The target was a transcriptional regulator with an XRE-family HTH domain, from Microbacteriaceae.

Target sequence: MRNATVSKFPEQTSHRNNVAAAVRAHMGVRQIKDAALAREIGMTQSTMSRRTNGEMPFDVDELGRIARVFGISLVELISMPKGHPSD

Starting nanobody, numbered sequentially along the chain: QVQLVESGGGLVQAGGSLRLSCAASGRTSSIYAMGWFRQAPGKEREFVAAISLISGRTYYADSVKGRFTISRDNAKNTVYLQMNSLKPEDTAVYYCAALLNINKDRSDPSDYDYWGQGTQVTVSS

In silico complex, binder last:
Amino acid sequence: MRNATVSKFPEQTSHRNNVAAAVRAHMGVRQIKDAALAREIGMTQSTMSRRTNGEMPFDVDELGRIARVFGISLVELISMPKGHPSD
Amino acid sequence: QVQLVESGGGLVQAGGSLRLSCAASGRTSSIYAMGWFRQAPGKEREFVAAISLISGRTYYADSVKGRFTISRDNAKNTVYLQMNSLKPEDTAVYYCAALLNINKDRSDPSDYDYWGQGTQVTVSS
């Protein structure tokens, strides 16, 4: 029973890092590099690199374009995969 | 294995227009991008235009921007090059090419995997 536990406020950087990791995982499976993904969605390679390494967040429109490159839905891209990549 | 067939070349007066077509057949589902290159006598093959079959983004050489338009017909695996305001310096054999690796350079002919036979475009003054 018992204690109502106050949920810890999730840090903004943990969501950013999870999304970056998901994007990197999908890139790795498809052997797509930062430069190629950046070109396909209209972003510079340096801007893409800062997003894929977690220094800066992707915005929703960027994620939508990325999901299209991967051939998956935006929901699938940002959801925690059930079968986590084997690392 | 991919086969590419160009058509639409010919003789046209300066200032005129011409539309090239490239029909892809075979294992076309593996194609990431299709491009047009051209080669004038005594010159190296140069990039003209390319289109991503994934995103639809287009890319042009500076020398043709604003005059040439690349487009595609997804239903028929055909890519077009609309050439307007043609100049004598546009005279060349035009080649269609297919790129299978998304990581490769769309403007570098050495990165393309399959090539058509070429079609002659001659622009008279």

All structures here came from modelling, and every effect on binding was predicted from them rather than measured.

The first design swapped the nanobody's Ile102 to Leu. In CDR3, the isoleucine lay against the target's Ile32, Ala36 and Glu40, while its backbone hydrogen-bonded to Arg39. The swap was predicted to impair binding severely, so the starting sequence remained the parent, the best design so far. No reliable pose emerged. Leucine is similarly hydrophobic but branches farther from the backbone, suggesting that shape mattered here.

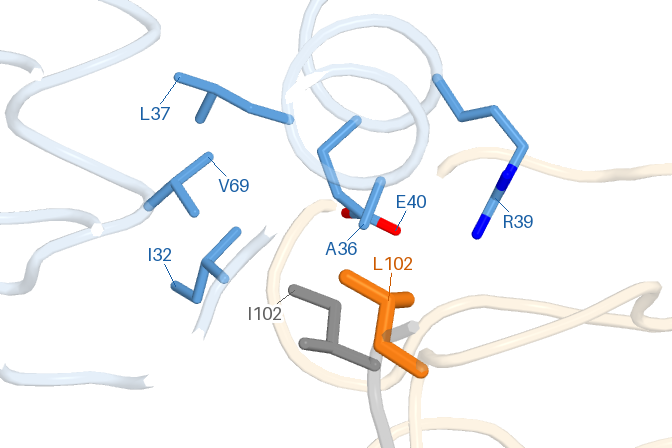
Ile102 to Leu overlaid on the parent's pose near target Ile32, Ala36, Arg39 and Glu40, with the old side chain gray, the new one orange and target residues blue. Throughout, dashed lines are the polar contacts of just the one model drawn; the text goes by what most predictions agree on, which may be fewer bonds.

The next design combined Tyr32 to Met in CDR1 with Arg106 to Val in CDR3. The tyrosine hydrogen-bonded to and rested against target Glu40, and the arginine lay against target Arg39, another positive charge. The pair underperformed in silico and was dropped. Its placement was uncertain, and any relief of charge repulsion could not be separated from the loss of the old contacts.

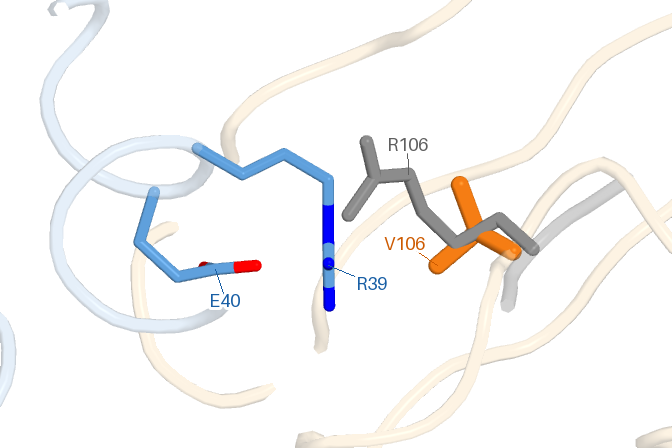
Arg106 to Val, with target Arg39 and Glu40.

Tyr59 to Phe was then paired with Asn103 to Glu. Tyr59, in CDR2, only grazed the target's Arg39 and Glu40, whereas Asn103, in CDR3, hydrogen-bonded to the target backbone at Gln31 and Lys33 and leaned on Lys33. The predicted effect was strongly negative, with no dependable pose. Glutamate cannot donate hydrogen bonds as an amide does, a possible cause, although either swap may have contributed.

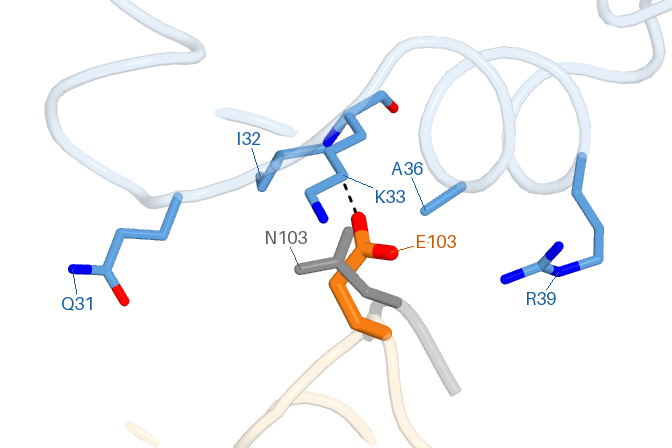
Asn103 to Glu, with target Gln31, Ile32, Lys33, Ala36 and Arg39.

Ser52 to Lys replaced a CDR2 hydroxyl that hydrogen-bonded to target Glu40. The modelled interaction got much weaker, and the nanobody could not be placed with confidence. Lysine complements glutamate in charge, but it was probably too long for a spot that serine already reached.

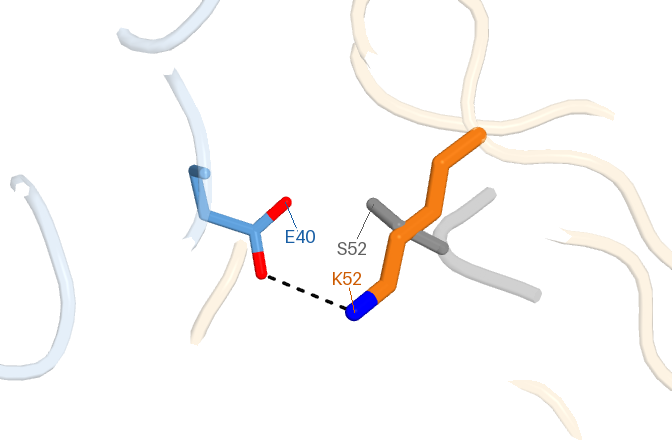
Ser52 to Lys, with target Glu40.

Another design joined Ser52 to Tyr with Arg106 to Lys, altering the serine bonded to target Glu40 and the arginine beside target Arg39. It fell far below the parent in silico and yielded no trustworthy pose. Although the hydroxyl and the positive charge were both retained, tyrosine's ring may have crowded the site. The lysine's part was unresolved.

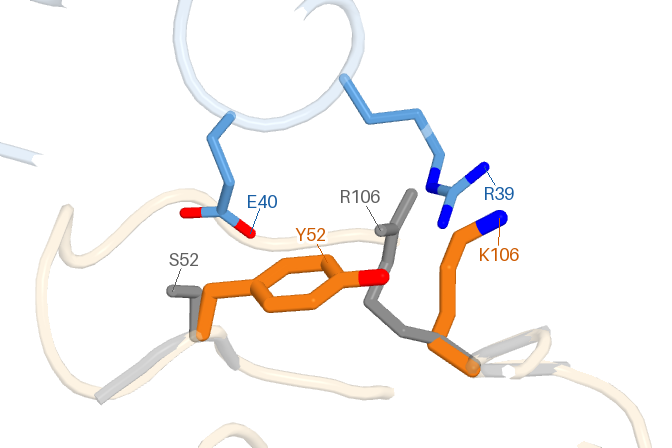
Ser52 to Tyr and Arg106 to Lys overlaid on the parent's pose, with target Arg39 and Glu40.

Ser55, also in CDR2, made its own hydrogen bond to target Glu40 and was swapped to Asn. This was predicted to impair binding greatly, and the complex was left poorly defined. Asparagine can donate hydrogen bonds too, so serine's compactness and geometry probably counted for more than polarity alone.

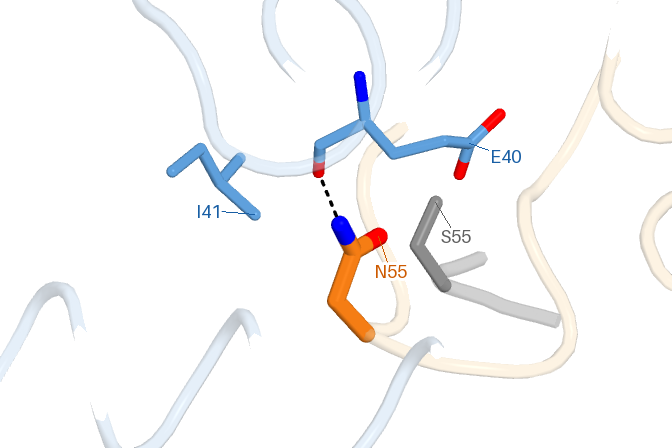
Ser55 to Asn, with target Glu40 and Ile41.

Ser55 to Lys exchanged that same hydrogen-bonding hydroxyl for a long, positively charged side chain. Here the predicted effect was sharply negative. No convincing pose appeared, which suggested that an opposite charge near target Glu40 could not stand in for a short, well-placed donor.

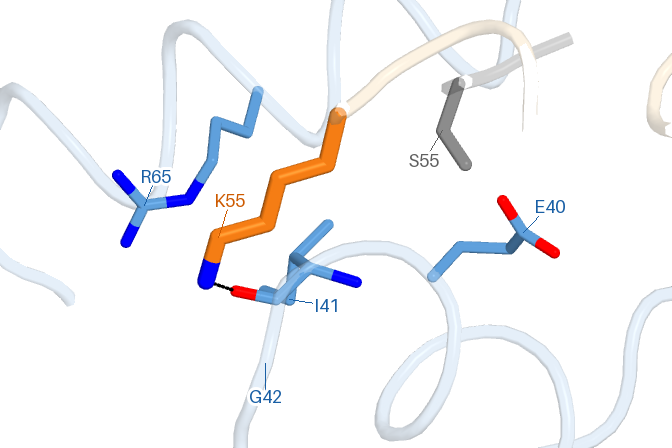
Ser55 to Lys, with target Glu40, Ile41, Gly42 and Arg65.

Ser52 to Arg came together with Arg106 to Glu, again changing the nanobody's contacts with target Glu40 and Arg39, respectively. The design underperformed by a wide margin in silico and had no credible pose. Both new charges looked complementary on paper, but bulk at position 52 may have outweighed them, and Glu106 could also have been repelled by target Glu40.

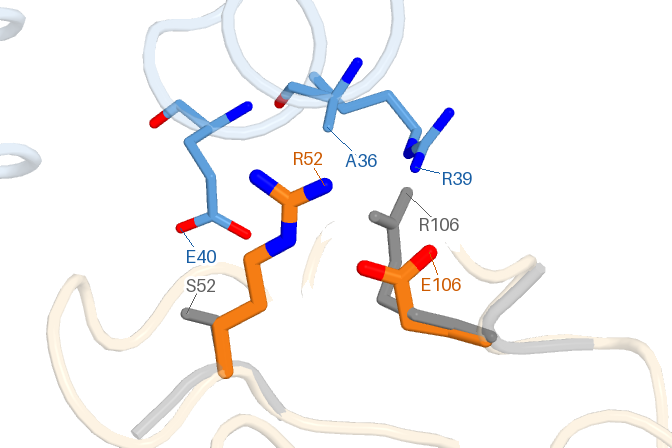
Ser52 to Arg and Arg106 to Glu overlaid on the parent's pose, with target Ala36, Arg39 and Glu40.

Tyr32 to Val and Ser55 to Gly replaced side chains that each hydrogen-bonded to target Glu40. Together they made the modelled interaction far weaker, and the parent stayed. The pose was unreliable. Removing these hydroxyls plausibly left the carboxylate short of partners, though neither swap could be blamed individually.

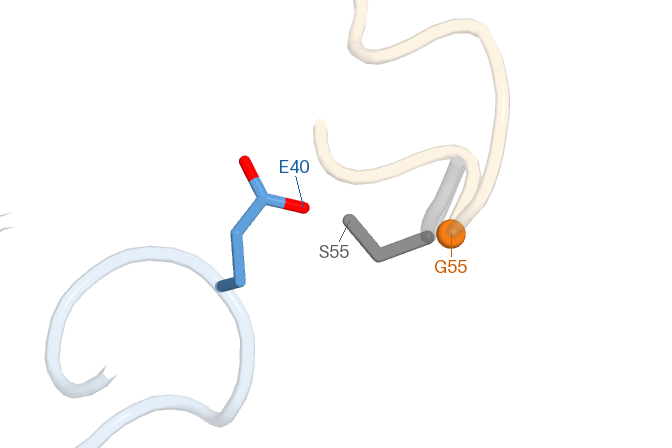
Ser55 to Gly overlaid on the parent's pose, with target Glu40.

The following design carried Tyr32 to Ala and Ile54 to Trp. The tyrosine was bonded to and nestled against target Glu40, while Ile54, in CDR2, touched target Val69. This combination was predicted to improve binding and became the parent. Ala32 had no consistent contact, but Trp54 spread across the target's Arg30, Ile32, Val69 and Phe70. The nanobody's Ser55 gained a backbone hydrogen bond to Glu40, and its Ile102 lost touch with Ala36. The broad indole ring probably suited this largely hydrophobic patch, although this design alone could not divide the credit between the swaps.

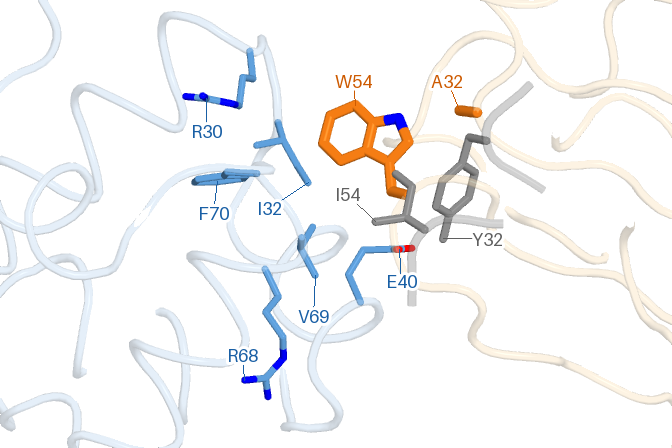
Ile54 to Trp and Tyr32 to Ala, with target Arg30, Ile32, Glu40, Val69 and Phe70.

In the new parent, Ile102 still sat against the target's Ile32 and Glu40 and kept its backbone bond to Arg39. Swapping Ile102 to Val had a large negative predicted effect and left the pose in doubt. Valine has isoleucine's branching but is a carbon shorter. Alongside the leucine result, this implied a need for both the reach and the shape of isoleucine.

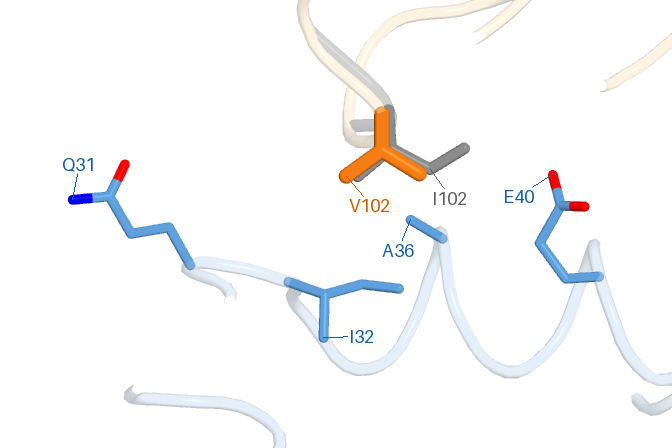
Ile102 to Val, with target Gln31, Ile32, Ala36 and Glu40.

Asn103 to Arg altered the amide that bonded to the target backbone at Gln31 and Lys33 and now lay against both Lys33 and Ala36. In silico, it greatly underperformed the parent, without a dependable pose. Arginine has donors to spare, but it probably overshot backbone groups that suited a short amide, and it may have been repelled by Lys33.

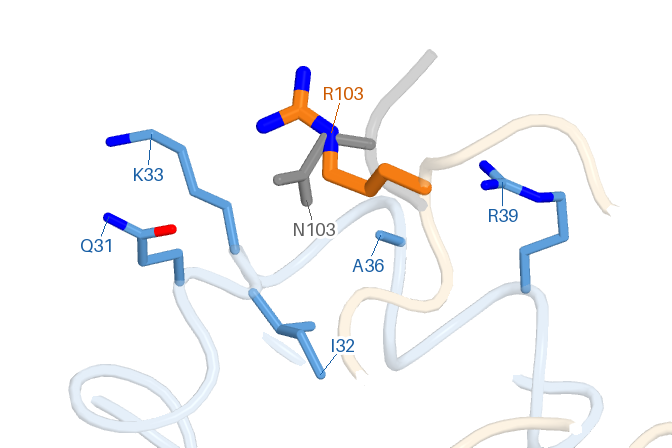
Asn103 to Arg, with target Gln31, Ile32, Lys33, Ala36 and Arg39.

Ile102 to Tyr put an aromatic ring in place of the side chain lodged against target Ile32 and Glu40. Binding was predicted to be heavily impaired, and modelling settled on no clear arrangement. With an isomer, a smaller residue and a larger one all faring poorly, the site appeared closely fitted to isoleucine.

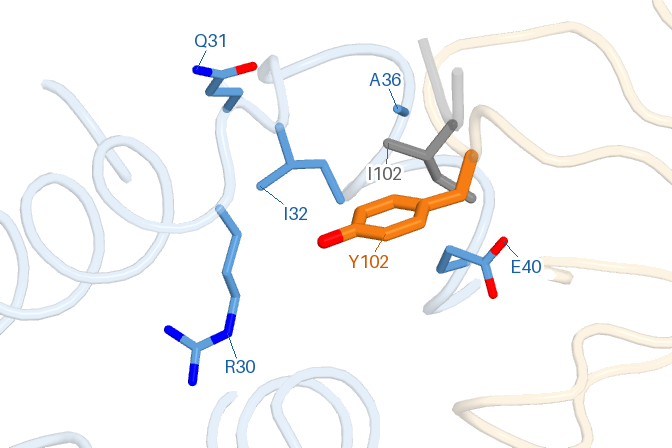
Ile102 to Tyr, with target Arg30, Gln31, Ile32, Ala36 and Glu40.

Ser29 to Phe was combined with Ser55 to Glu. Ser29, in CDR1, had no lasting contact with the target, while Ser55 rested on target Glu40 and bonded to it through both side chain and backbone. The modelled interaction weakened drastically, and no reliable pose was found. Replacing a donor with a carboxylate beside another carboxylate was the likelier cause, but Phe29 was not tested alone.

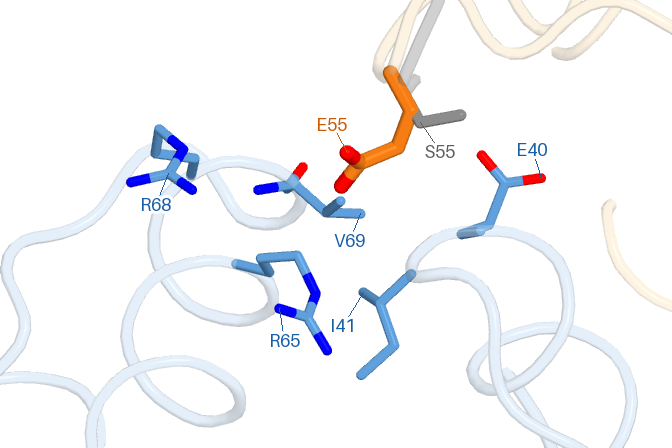
Ser55 to Glu overlaid on the parent's pose, with target Glu40, Ile41, Arg65, Arg68 and Val69.

Trp54 to Val shrank the side chain covering the target's Arg30, Ile32, Val69 and Phe70. The predicted effect was negative, so tryptophan stayed. Valine reached only Val69, much as the original isoleucine had. Because the nanobody's Ala32 was unchanged, this comparison supported a contribution from tryptophan itself, probably through wider coverage of the patch.

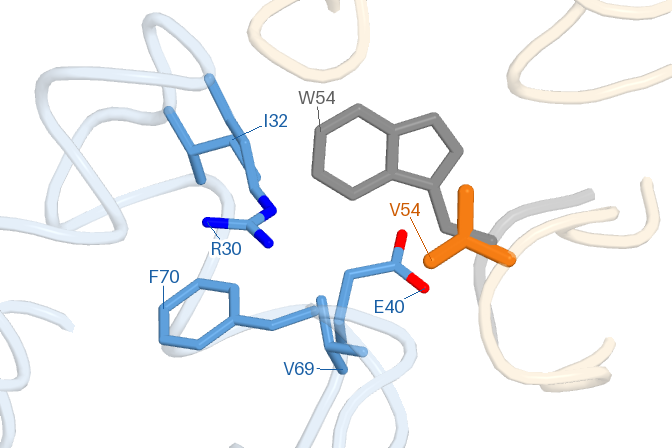
Trp54 to Val, with target Arg30, Ile32, Glu40, Val69 and Phe70.

Tyr59 to Thr removed the CDR2 ring that just brushed the target's Arg39 and Glu40. This design outperformed the parent in silico and replaced it. Threonine made no persistent contact with the target, so the contacts did not explain the gain. A smaller side chain may have let neighbouring residues settle more favorably.

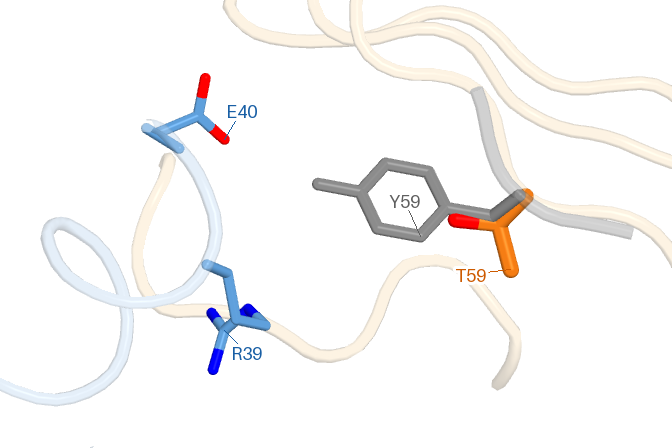
Tyr59 to Thr, with target Arg39 and Glu40.

On that parent, Ser55 to Arg was paired with Ile102 to Tyr. The serine was hydrogen-bonded to target Glu40, and the isoleucine touched target Ile32 and Glu40, with a backbone bond to Arg39. The pair was predicted to impair binding profoundly and was discarded. Its pose was uncertain. Tyr102 had already fared badly alone, so arginine's share was unknown, though both swaps probably overfilled tight sites.

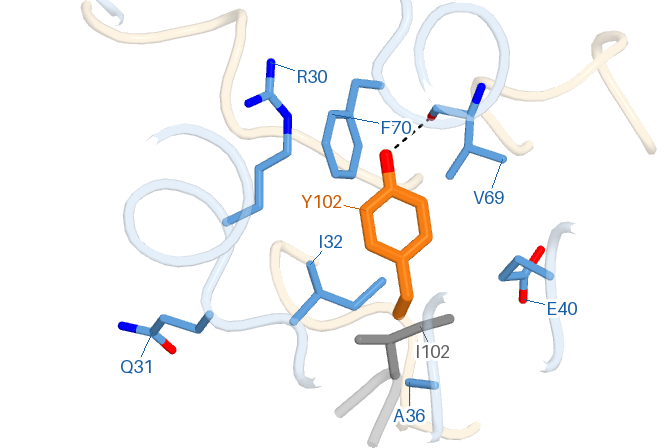
Ile102 to Tyr, with target Arg30, Gln31, Ile32, Ala36, Glu40, Val69 and Phe70.

The best design overall carried Tyr32 to Ala, Ile54 to Trp and Tyr59 to Thr. It far outperformed the starting nanobody in silico, with moderate confidence in the modelled interface.

Final sequence: QVQLVESGGGLVQAGGSLRLSCAASGRTSSIAAMGWFRQAPGKEREFVAAISLWSGRTTYADSVKGRFTISRDNAKNTVYLQMNSLKPEDTAVYYCAALLNINKDRSDPSDYDYWGQGTQVTVSS

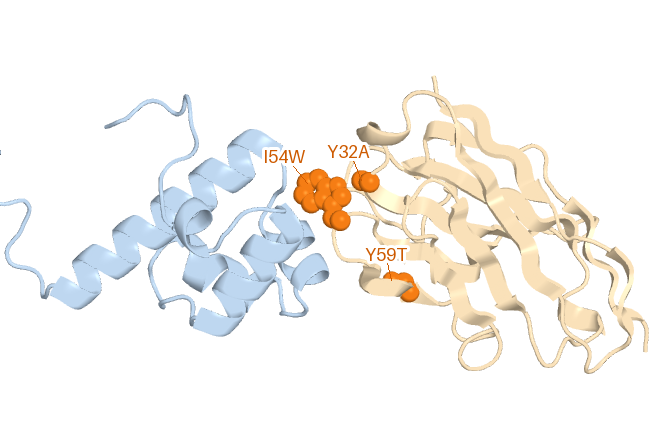
The whole final complex, with the target pale blue, the nanobody pale orange and side chains that differ from the start as orange spheres.

The predictions favored a binder organized around the target's helical Glu40. The nanobody's Ser52 and Ser55 supplied short hydroxyl donors to it, and every design replacing either did much worse. In the final model, the nanobody's Arg57 lay against the target's Glu40 and Ile41 and bonded to their backbone, though it was never varied. Its Arg106 formed a salt bridge with Glu40 despite sitting near target Arg39, and was only ever changed alongside other swaps.

Around that polar core, the predictions favored a large aromatic residue at binder position 54 to cover the target's Arg30, Ile32, Val69 and Phe70, isoleucine at 102 against target Ile32 and Glu40, and a short neutral amide at 103 for the target backbone at Gln31 and Lys33. Tyrosine was dispensable at binder position 32 when Trp54 was present, and threonine was preferred to it at 59. The changes to avoid, by these predictions, were long or charged side chains at 52, 55 and 103, shrinking Trp54, and even conservative swaps at 102.